The target is an acyl carrier protein from Nocardiopsaceae.

Target sequence: MAEPLKMEEMVEIISTCAGVDTDPVTAATHTFEELGVDSLAVMGMVTEIEHRTGRRLAEGADSSPGPTDLLDLVNGTITKEA

Starting nanobody, numbered sequentially along the chain: QVQLQESGGGLVQAGGSLRLSCAAAGRTDSLSRIGWFRQAPGKEREFVGTMLFSEDEAYYADSVKGRFIISRDNAKNTVYLQMNSLKPEDTAVYYCAAKLPYNPKGSEMDYWGQGTQVTVSS

A model of the two together, with the target as the first chain:
């Protein structure tokens, strides 16, 4: 993906996959738990992101605590040392 | 550990501008985001805006949108809050805060600065 995934698109994916209606500011400041997005919904979101981007996300993406953490993995901003 | 230091606060007339700086030191290469918050006397601390490092984009509370601009100097590990068209109701202590990725304690920021006073006179 040449451009990073934006929080606006993440909010759309949350709505589509988890049925939770939110906004970029709220998503940027809350965990999935605080948003009411359960772990199964996050797994579905990871699958959807992989489909949209054509990329395989790092192991553990479906355990991301919040939308910003998942976004960090998608965009490759967080470099895992191992 | 990450240490944050705000600077740039002061007294300014309504309609004026100030630029706050948040200098980060320590293990800053793993930060997920830096955010700006403010607390006026007798009020709860209020979210102002945040810079998400993964997309290099900023998001703002409605009360400041269009007036405040967050930017980053990655080479100096510094995030700025440019405050334009200031109003007396913007008077507060402004804090920067940083978030590590993968923090299971929820949305609370991991590190906080000590704050810098901004006073907007009418």
């Amino acid at each position: 993906m040449a451009e990073p995934l934006k929080m606006e698109e993440m909010v759309e994916i949350i709505s589509t996959c988890a049925g939770v209606d939110t906004d970029p500011v709220t998503a940027a400041t809350h965990t999935f738990e605080e948003l009411g997005v359960d772990s199964l919904a996050v797994m579905g979101m990871v699958t959807e992101i992989e489909h949209r981007t054509g990329r395989r996300l790092a192991e553990g993406a479906d355990s991301s605590p919040g939308p910003t953490d998942l976004l960090d993995l998608v965009n490759g901003t967080i470099t895992k040392e191992a | 550990q990450v240490q944050l230091q705000e600077s740039g606060g002061g007294l300014v007339q309504a309609g004026g501008s100030l630029r706050l700086s948040c200098a980060a030191a320590g293990r800053t290469d793993s930060l997920s985001r830096i955010g700006w918050f403010r607390q006026a006397p007798g009020k709860e601390r209020e979210f102002v805006g945040t810079m998400l490092f993964s997309e290099d984009e900023a998001y703002y509370a409605d009360s400041v949108k269009g007036r405040f601009i967050i930017s980053r100097d990655n080479a100096k590990n510094t995030v700025y809050l440019q405050m334009n068209s200031l109003k007396p109701e913007d008077t507060a202590v402004y804090y920067c805060a940083a978030k590590l990725p993968y923090n299971p304690k929820g949305s609370e920021m991991d590190y906080w600065g000590q704050g810098t006073q901004v006073t907007v006179s009418s």

None of these binders has been made or tested, so all structures and binding effects described here are predictions.

What happens when the binder takes E55D in CDR2 together with P101R in CDR3? The pair is computed to be favorable, and both changes are carried forward. Glu55 lay against target Pro4 and Lys6. The shorter Asp55 keeps its hydrogen bond to the backbone of target Met7, adds one from its own backbone to Lys6, and trades Pro4 for Leu71. Arg101 touches target Ile78 as the proline did, but also forms a salt bridge with target Asp72. Although binder Ser32 and Arg33 lose hydrogen bonds, the new charge pairing plausibly suits this acidic helix. Neither change can be credited alone.

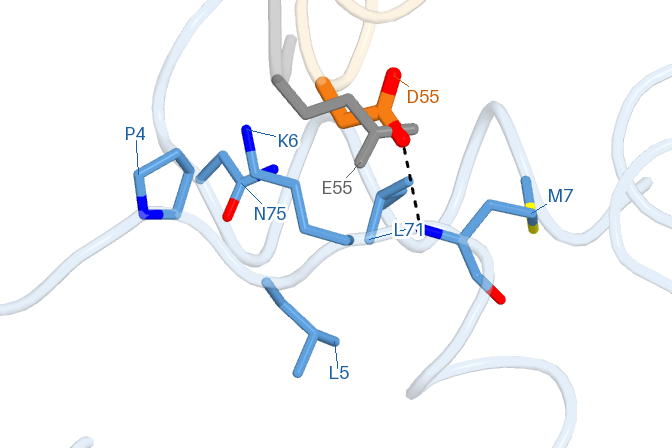
E55D is shown near target Lys6, Met7 and Leu71, with the old side chain gray, the new one orange and target residues blue. Only one of the repeated predictions is pictured each time, with dashes for its possible hydrogen bonds; the discussion ignores those that don't recur across predictions.

How does S107G, in CDR3, compare? It is computed to be unfavorable. Binder Ser107 rests against target His30 and hydrogen-bonds through its backbone to target Glu34, whereas the glycine variant has no reliable placement on the target. Removing the side chain may cost that packing and loosen the loop.

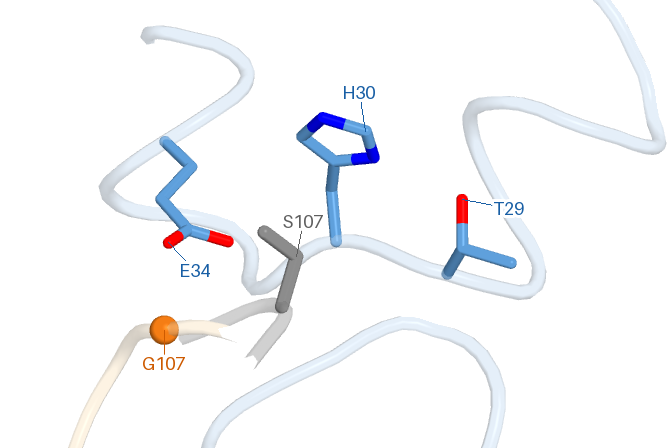
S107G is laid onto the earlier design's pose beside target Thr29, His30 and Glu34.

And a larger side chain there, with S107H? This too is computed to be unfavorable. His107 touches target Thr29, His30 and Glu34, with hydrogen bonds to Glu34 and the Thr29 backbone. Elsewhere, binder Arg33 leaves target Ala28 and Thr29 for Thr68, and binder Tyr102 loses target Pro65. The ring may gain its contacts at the expense of the wider fit, so Ser107 stays.

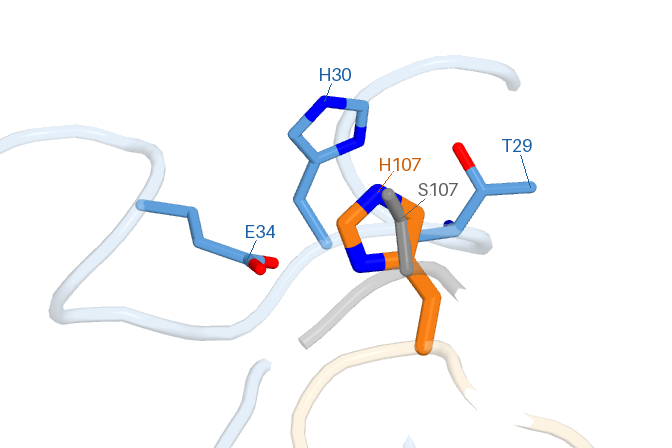
S107H is shown with target Thr29, His30 and Glu34.

What does D55H do in CDR2? Its computed effect is roughly neutral, and Asp55 is retained. The histidine lies against target Pro4 and Lys6, giving up the aspartate's hydrogen bonds and its contact with target Leu71. Binder Tyr59 meanwhile gains a hydrogen bond to target Glu8, which may compensate. A negative charge at position 55 appears not to be essential.

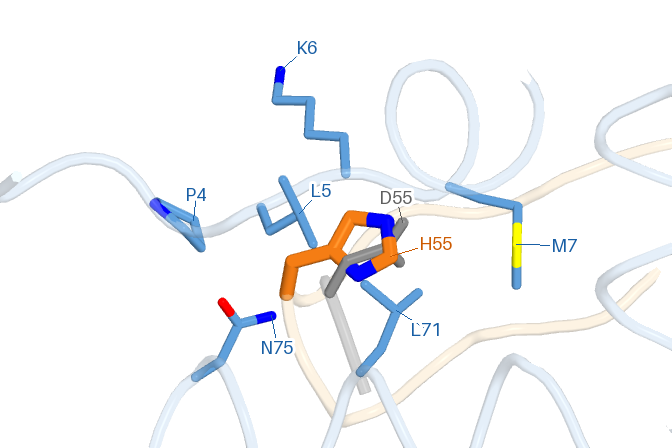
D55H is shown among target Pro4, Lys6, Met7 and Leu71.

How does the binder fare with S54R in CDR2 and G106L in CDR3? The combination is computed to be strongly unfavorable and is dropped. Ser54 sat close against target Leu71 and Asp72, with hydrogen bonds to Thr68, Asp72 and Asn75, while Gly106 only grazed target Thr31 and Glu34. No dependable complex is predicted for the variant. Arginine could in principle pair with Asp72, but either enlarged side chain may lack room.

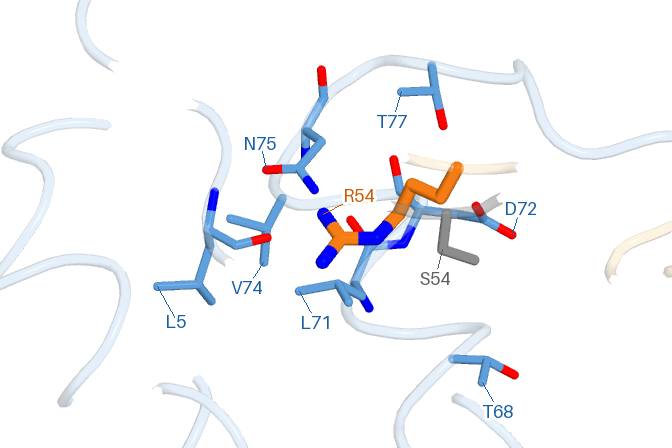
S54R is laid onto the earlier design's pose near target Thr68, Leu71, Asp72 and Asn75.

What about Y59D in CDR2 with S107N in CDR3? Together they are computed to be very unfavorable. Binder Tyr59 covered target Met7 and Pro24 and hydrogen-bonded to the Met7 backbone, and Ser107 met target His30 and Glu34. The variant's position on the target is uncertain. Aspartate would put a charge against nonpolar residues in place of a ring, a plausible cost, though the asparagine may also contribute.

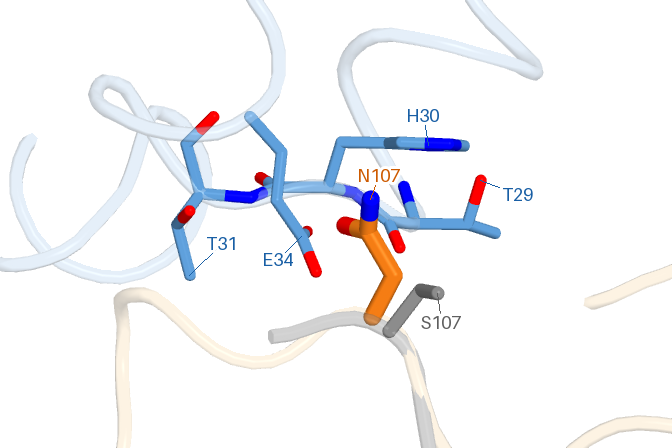
S107N is laid onto the earlier design's pose by target Thr29, His30, Thr31 and Glu34.

Suppose CDR2 takes two tryptophans, E57W and Y59W? The result is computed to be strongly unfavorable, and the best design so far stands. With no trustworthy pose, the new contacts are unknown. Tryptophan cannot reproduce the salt bridge from binder Glu57 to target Lys6, and it is bulkier than Tyr59 where that ring meets target Met7 and Pro24. Either could matter.

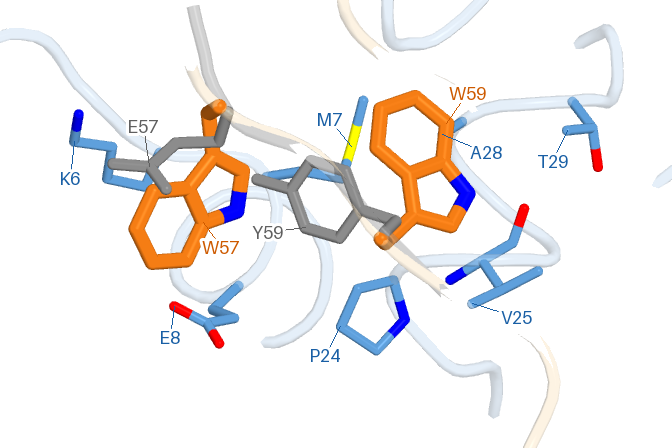
E57W and Y59W are laid onto the earlier design's pose near target Lys6, Met7 and Pro24.

What follows from S30T in CDR1 and R101Y in CDR3? This pair is computed to be highly unfavorable. Binder Ser30 had no consistent contact with the target, while Arg101 paired with target Asp72 and lay on Ile78. The variant yields no convincing complex. Loss of the positive charge is the likelier cause, but the changes are not tested separately.

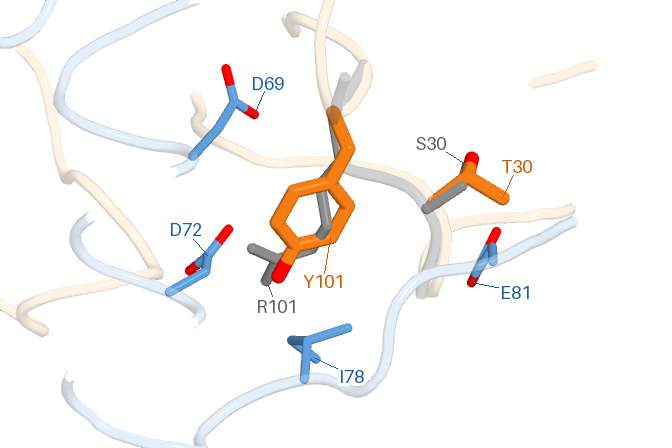
R101Y and S30T are laid onto the earlier design's pose with target Asp69, Asp72 and Ile78.

What if binder position 54 loses its hydroxyl, through S54A? The change is computed to be favorable and joins the best design so far. Ala54 gives up the serine's hydrogen bonds to target Thr68 and Asp72, but still packs against Leu71 and Asp72 and keeps its backbone bond to Asn75. Binder Tyr102 also gains contact with target Leu73. A buried hydroxyl must repay the cost of shedding water, and a plain methyl group may be the better bargain here.

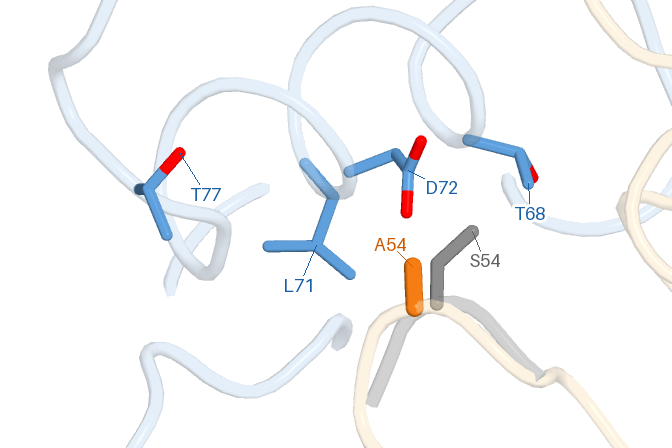
S54A is shown against target Thr68, Leu71 and Asp72.

How do S32R in CDR1 and A54L in CDR2 work out? They are computed to be strongly unfavorable, so neither is kept. Ser32 only brushed target Thr68, and Ala54 sat against target Leu71 and Asp72. The variant cannot be placed with confidence. As with arginine at position 54, crowding is a reasonable guess, but again a second change shares the blame.

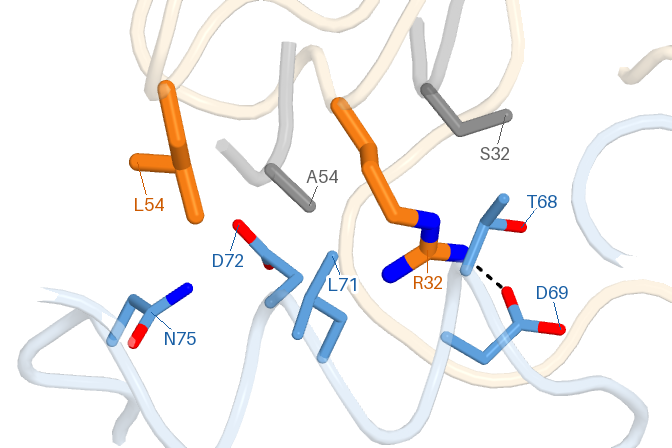
A54L and S32R are laid out with target Thr68, Asp69, Leu71, Asp72 and Asn75.

What is the effect of D55N, which swaps an acid for its amide? It is computed to be very unfavorable. Asp55 packed against target Lys6 and Leu71 and bonded to the Met7 backbone, whereas Asn55 merely skims target Leu5, Leu71 and Asn75. Binder Leu52 also loses target Met7, and Arg101 loses packing on target Asp72. Since histidine was tolerated, lost charge alone cannot account for this, and the contacts do not reveal why asparagine differs so much. Asp55 remains.

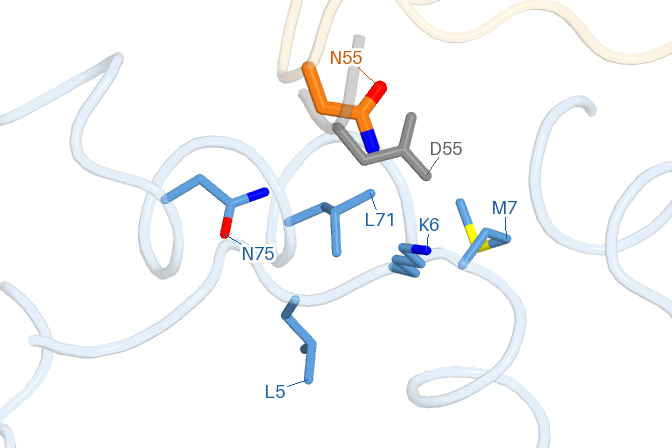
D55N is shown near target Leu5, Lys6, Met7, Leu71 and Asn75.

Where do R33K in CDR1 and L52F in CDR2 lead? The computed effect is strongly unfavorable. Binder Arg33 bonded to the backbone of target Ala28 and touched Thr29, and Leu52 sat among target Met7, Ala28 and Thr68. No reliable arrangement emerges for the variant. Lysine has less reach and hydrogen-bonding capacity than arginine, and phenylalanine may overfill the leucine's space.

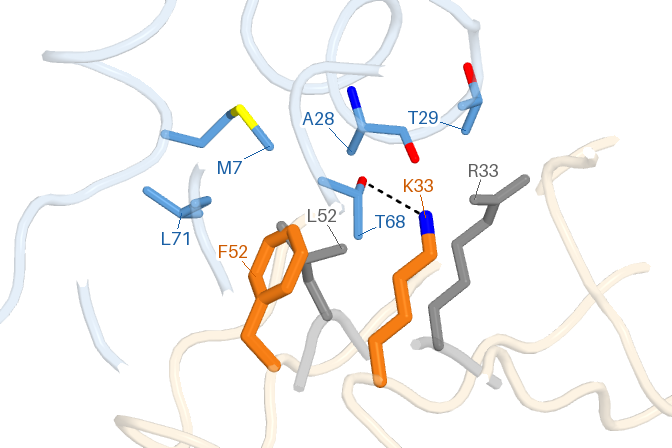
L52F and R33K are shown with target Met7, Ala28, Thr29 and Thr68.

What comes of the neighboring CDR3 changes Y102M and N103K? They are computed to be favorable, and both are adopted. Met102 keeps the tyrosine's packing on target Pro65 and Asp69 and its backbone bond to Asp69, but no longer reaches Leu73. Lys103, like the asparagine, has little contact with the target. Further along the loop, binder Gly106 gains a backbone bond to target Glu34, and Ser107 forms a backbone-to-backbone bond with target Thr29. The loop may be settling more closely, though which change is responsible is unknown.

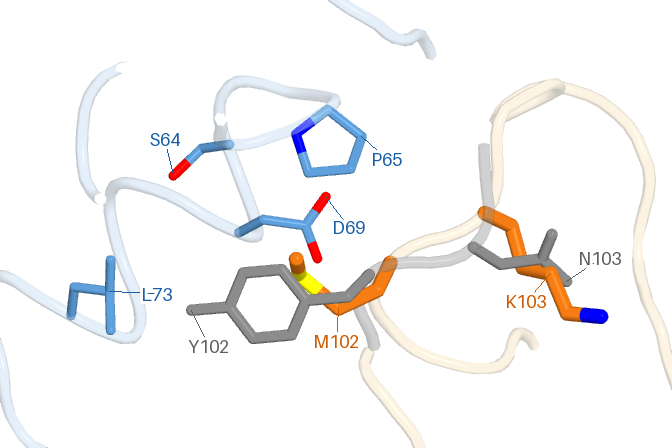
Y102M and N103K are shown near target Pro65, Asp69 and Leu73.

How does the design respond to L52Q in CDR2 with K103L in CDR3? The variant is computed to be highly unfavorable and is set aside. It has no well-defined pose. Glutamine brings a polar amide to the spot where Leu52 met target Met7, Ala28 and Thr68, which may be a poor match. Lys103 only grazed target Thr31 and Pro65, but losing its charge near an acidic protein could also count.

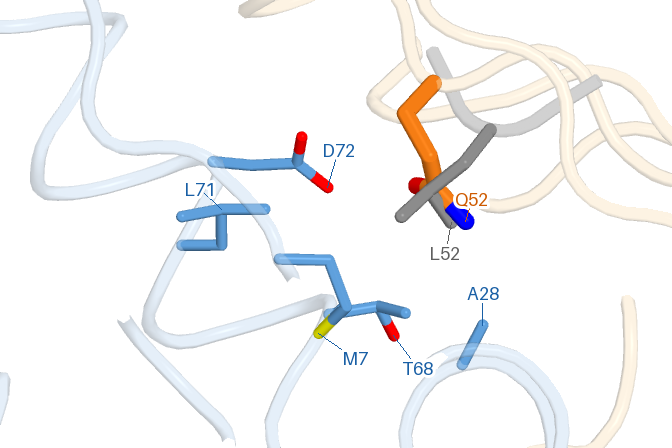
L52Q is laid onto the earlier design's pose among target Met7, Ala28 and Thr68.

And L52V on its own? This change is computed to be favorable and is carried forward. Val52 keeps the contact with target Thr68 while letting go of Met7 and Ala28. Binder Tyr59 now reaches Ala28, and framework Phe47 gains target Thr29, although Ser107 loses its packing on target His30. A smaller nonpolar residue seems to let its aromatic neighbors move in.

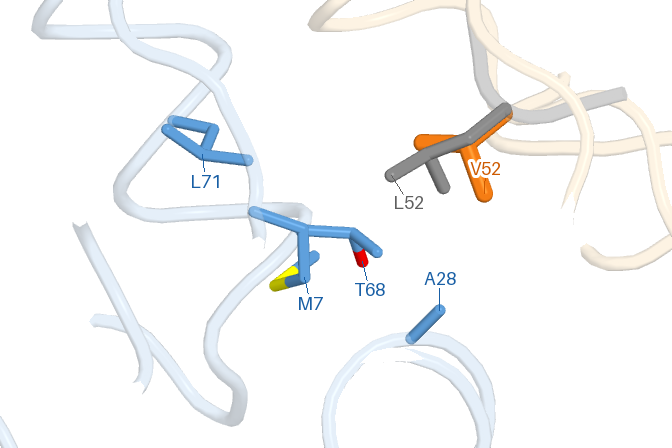
L52V is shown with target Met7, Ala28, Thr68 and Leu71.

What happens if serine returns to CDR2, through A54S? The reversal is computed to be unfavorable, and Ala54 stays. Ser54 preserves the contacts with target Leu71, Asp72 and Asn75 and regains a hydrogen bond to the Thr68 backbone, but binder Tyr59 loses target Ala28. Alanine is thus preferred in both backgrounds, despite the serine's extra hydrogen bonding.

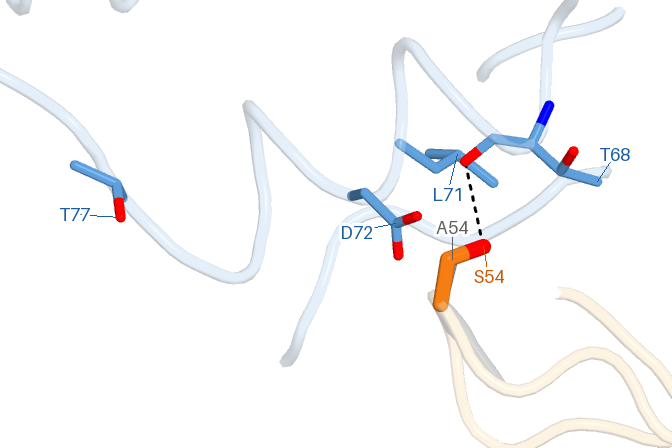
A54S is shown beside target Thr68, Leu71 and Asp72.

The best design overall carries L52V, S54A, E55D, P101R, Y102M and N103K. It is computed to be far more favorable than the start, with a confidently predicted interface.

Final sequence: QVQLQESGGGLVQAGGSLRLSCAAAGRTDSLSRIGWFRQAPGKEREFVGTMVFADDEAYYADSVKGRFIISRDNAKNTVYLQMNSLKPEDTAVYYCAAKLRMKPKGSEMDYWGQGTQVTVSS

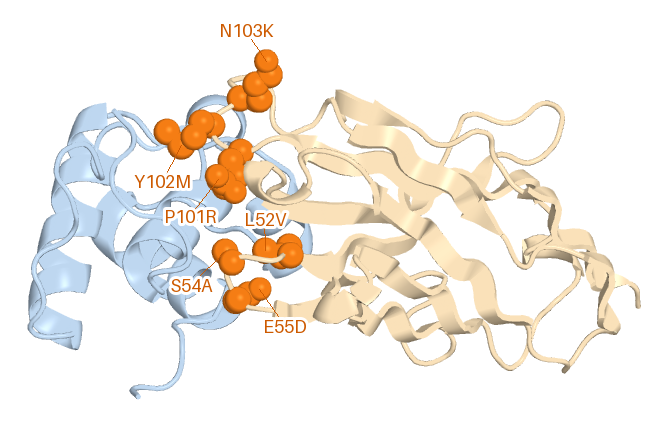
The final complex is shown with the target pale blue, the binder pale orange and the side chains that differ from the start as orange spheres.

For this target, the predictions favor small nonpolar side chains at the center of CDR2: binder Val52 on target Thr68, and Ala54 against target Leu71 and Asp72. Beside them, the binder's aromatic Phe47 and Tyr59 cover the surface formed by target Met7, Pro24, Val25, Ala28 and Thr29, which binder Arg33 also touches. Around target Lys6, they favor binder Glu57 for its salt bridge and Asp55 for its hydrogen bonds, with histidine a tolerated alternative at 55.

In CDR3, the favored design places Arg101 by target Asp72 and Ile78, and the flexible Met102 on target Pro65 and Asp69, next to binder Lys103. These residues arrived in paired changes, so their individual worth is less certain. Binder Gly106 and Ser107 supply hydrogen bonds to target Glu34, and Ser107 also bonds to Thr29.

The predictions argue most directly against asparagine at binder position 55, glycine or histidine at 107, and serine at 54. On evidence from paired changes only, they also discourage large residues at 54, an aromatic or polar residue at 52, and replacing Glu57, Tyr59 or Arg101. An added hydrogen bond is favored only if the neighboring residues keep their fit.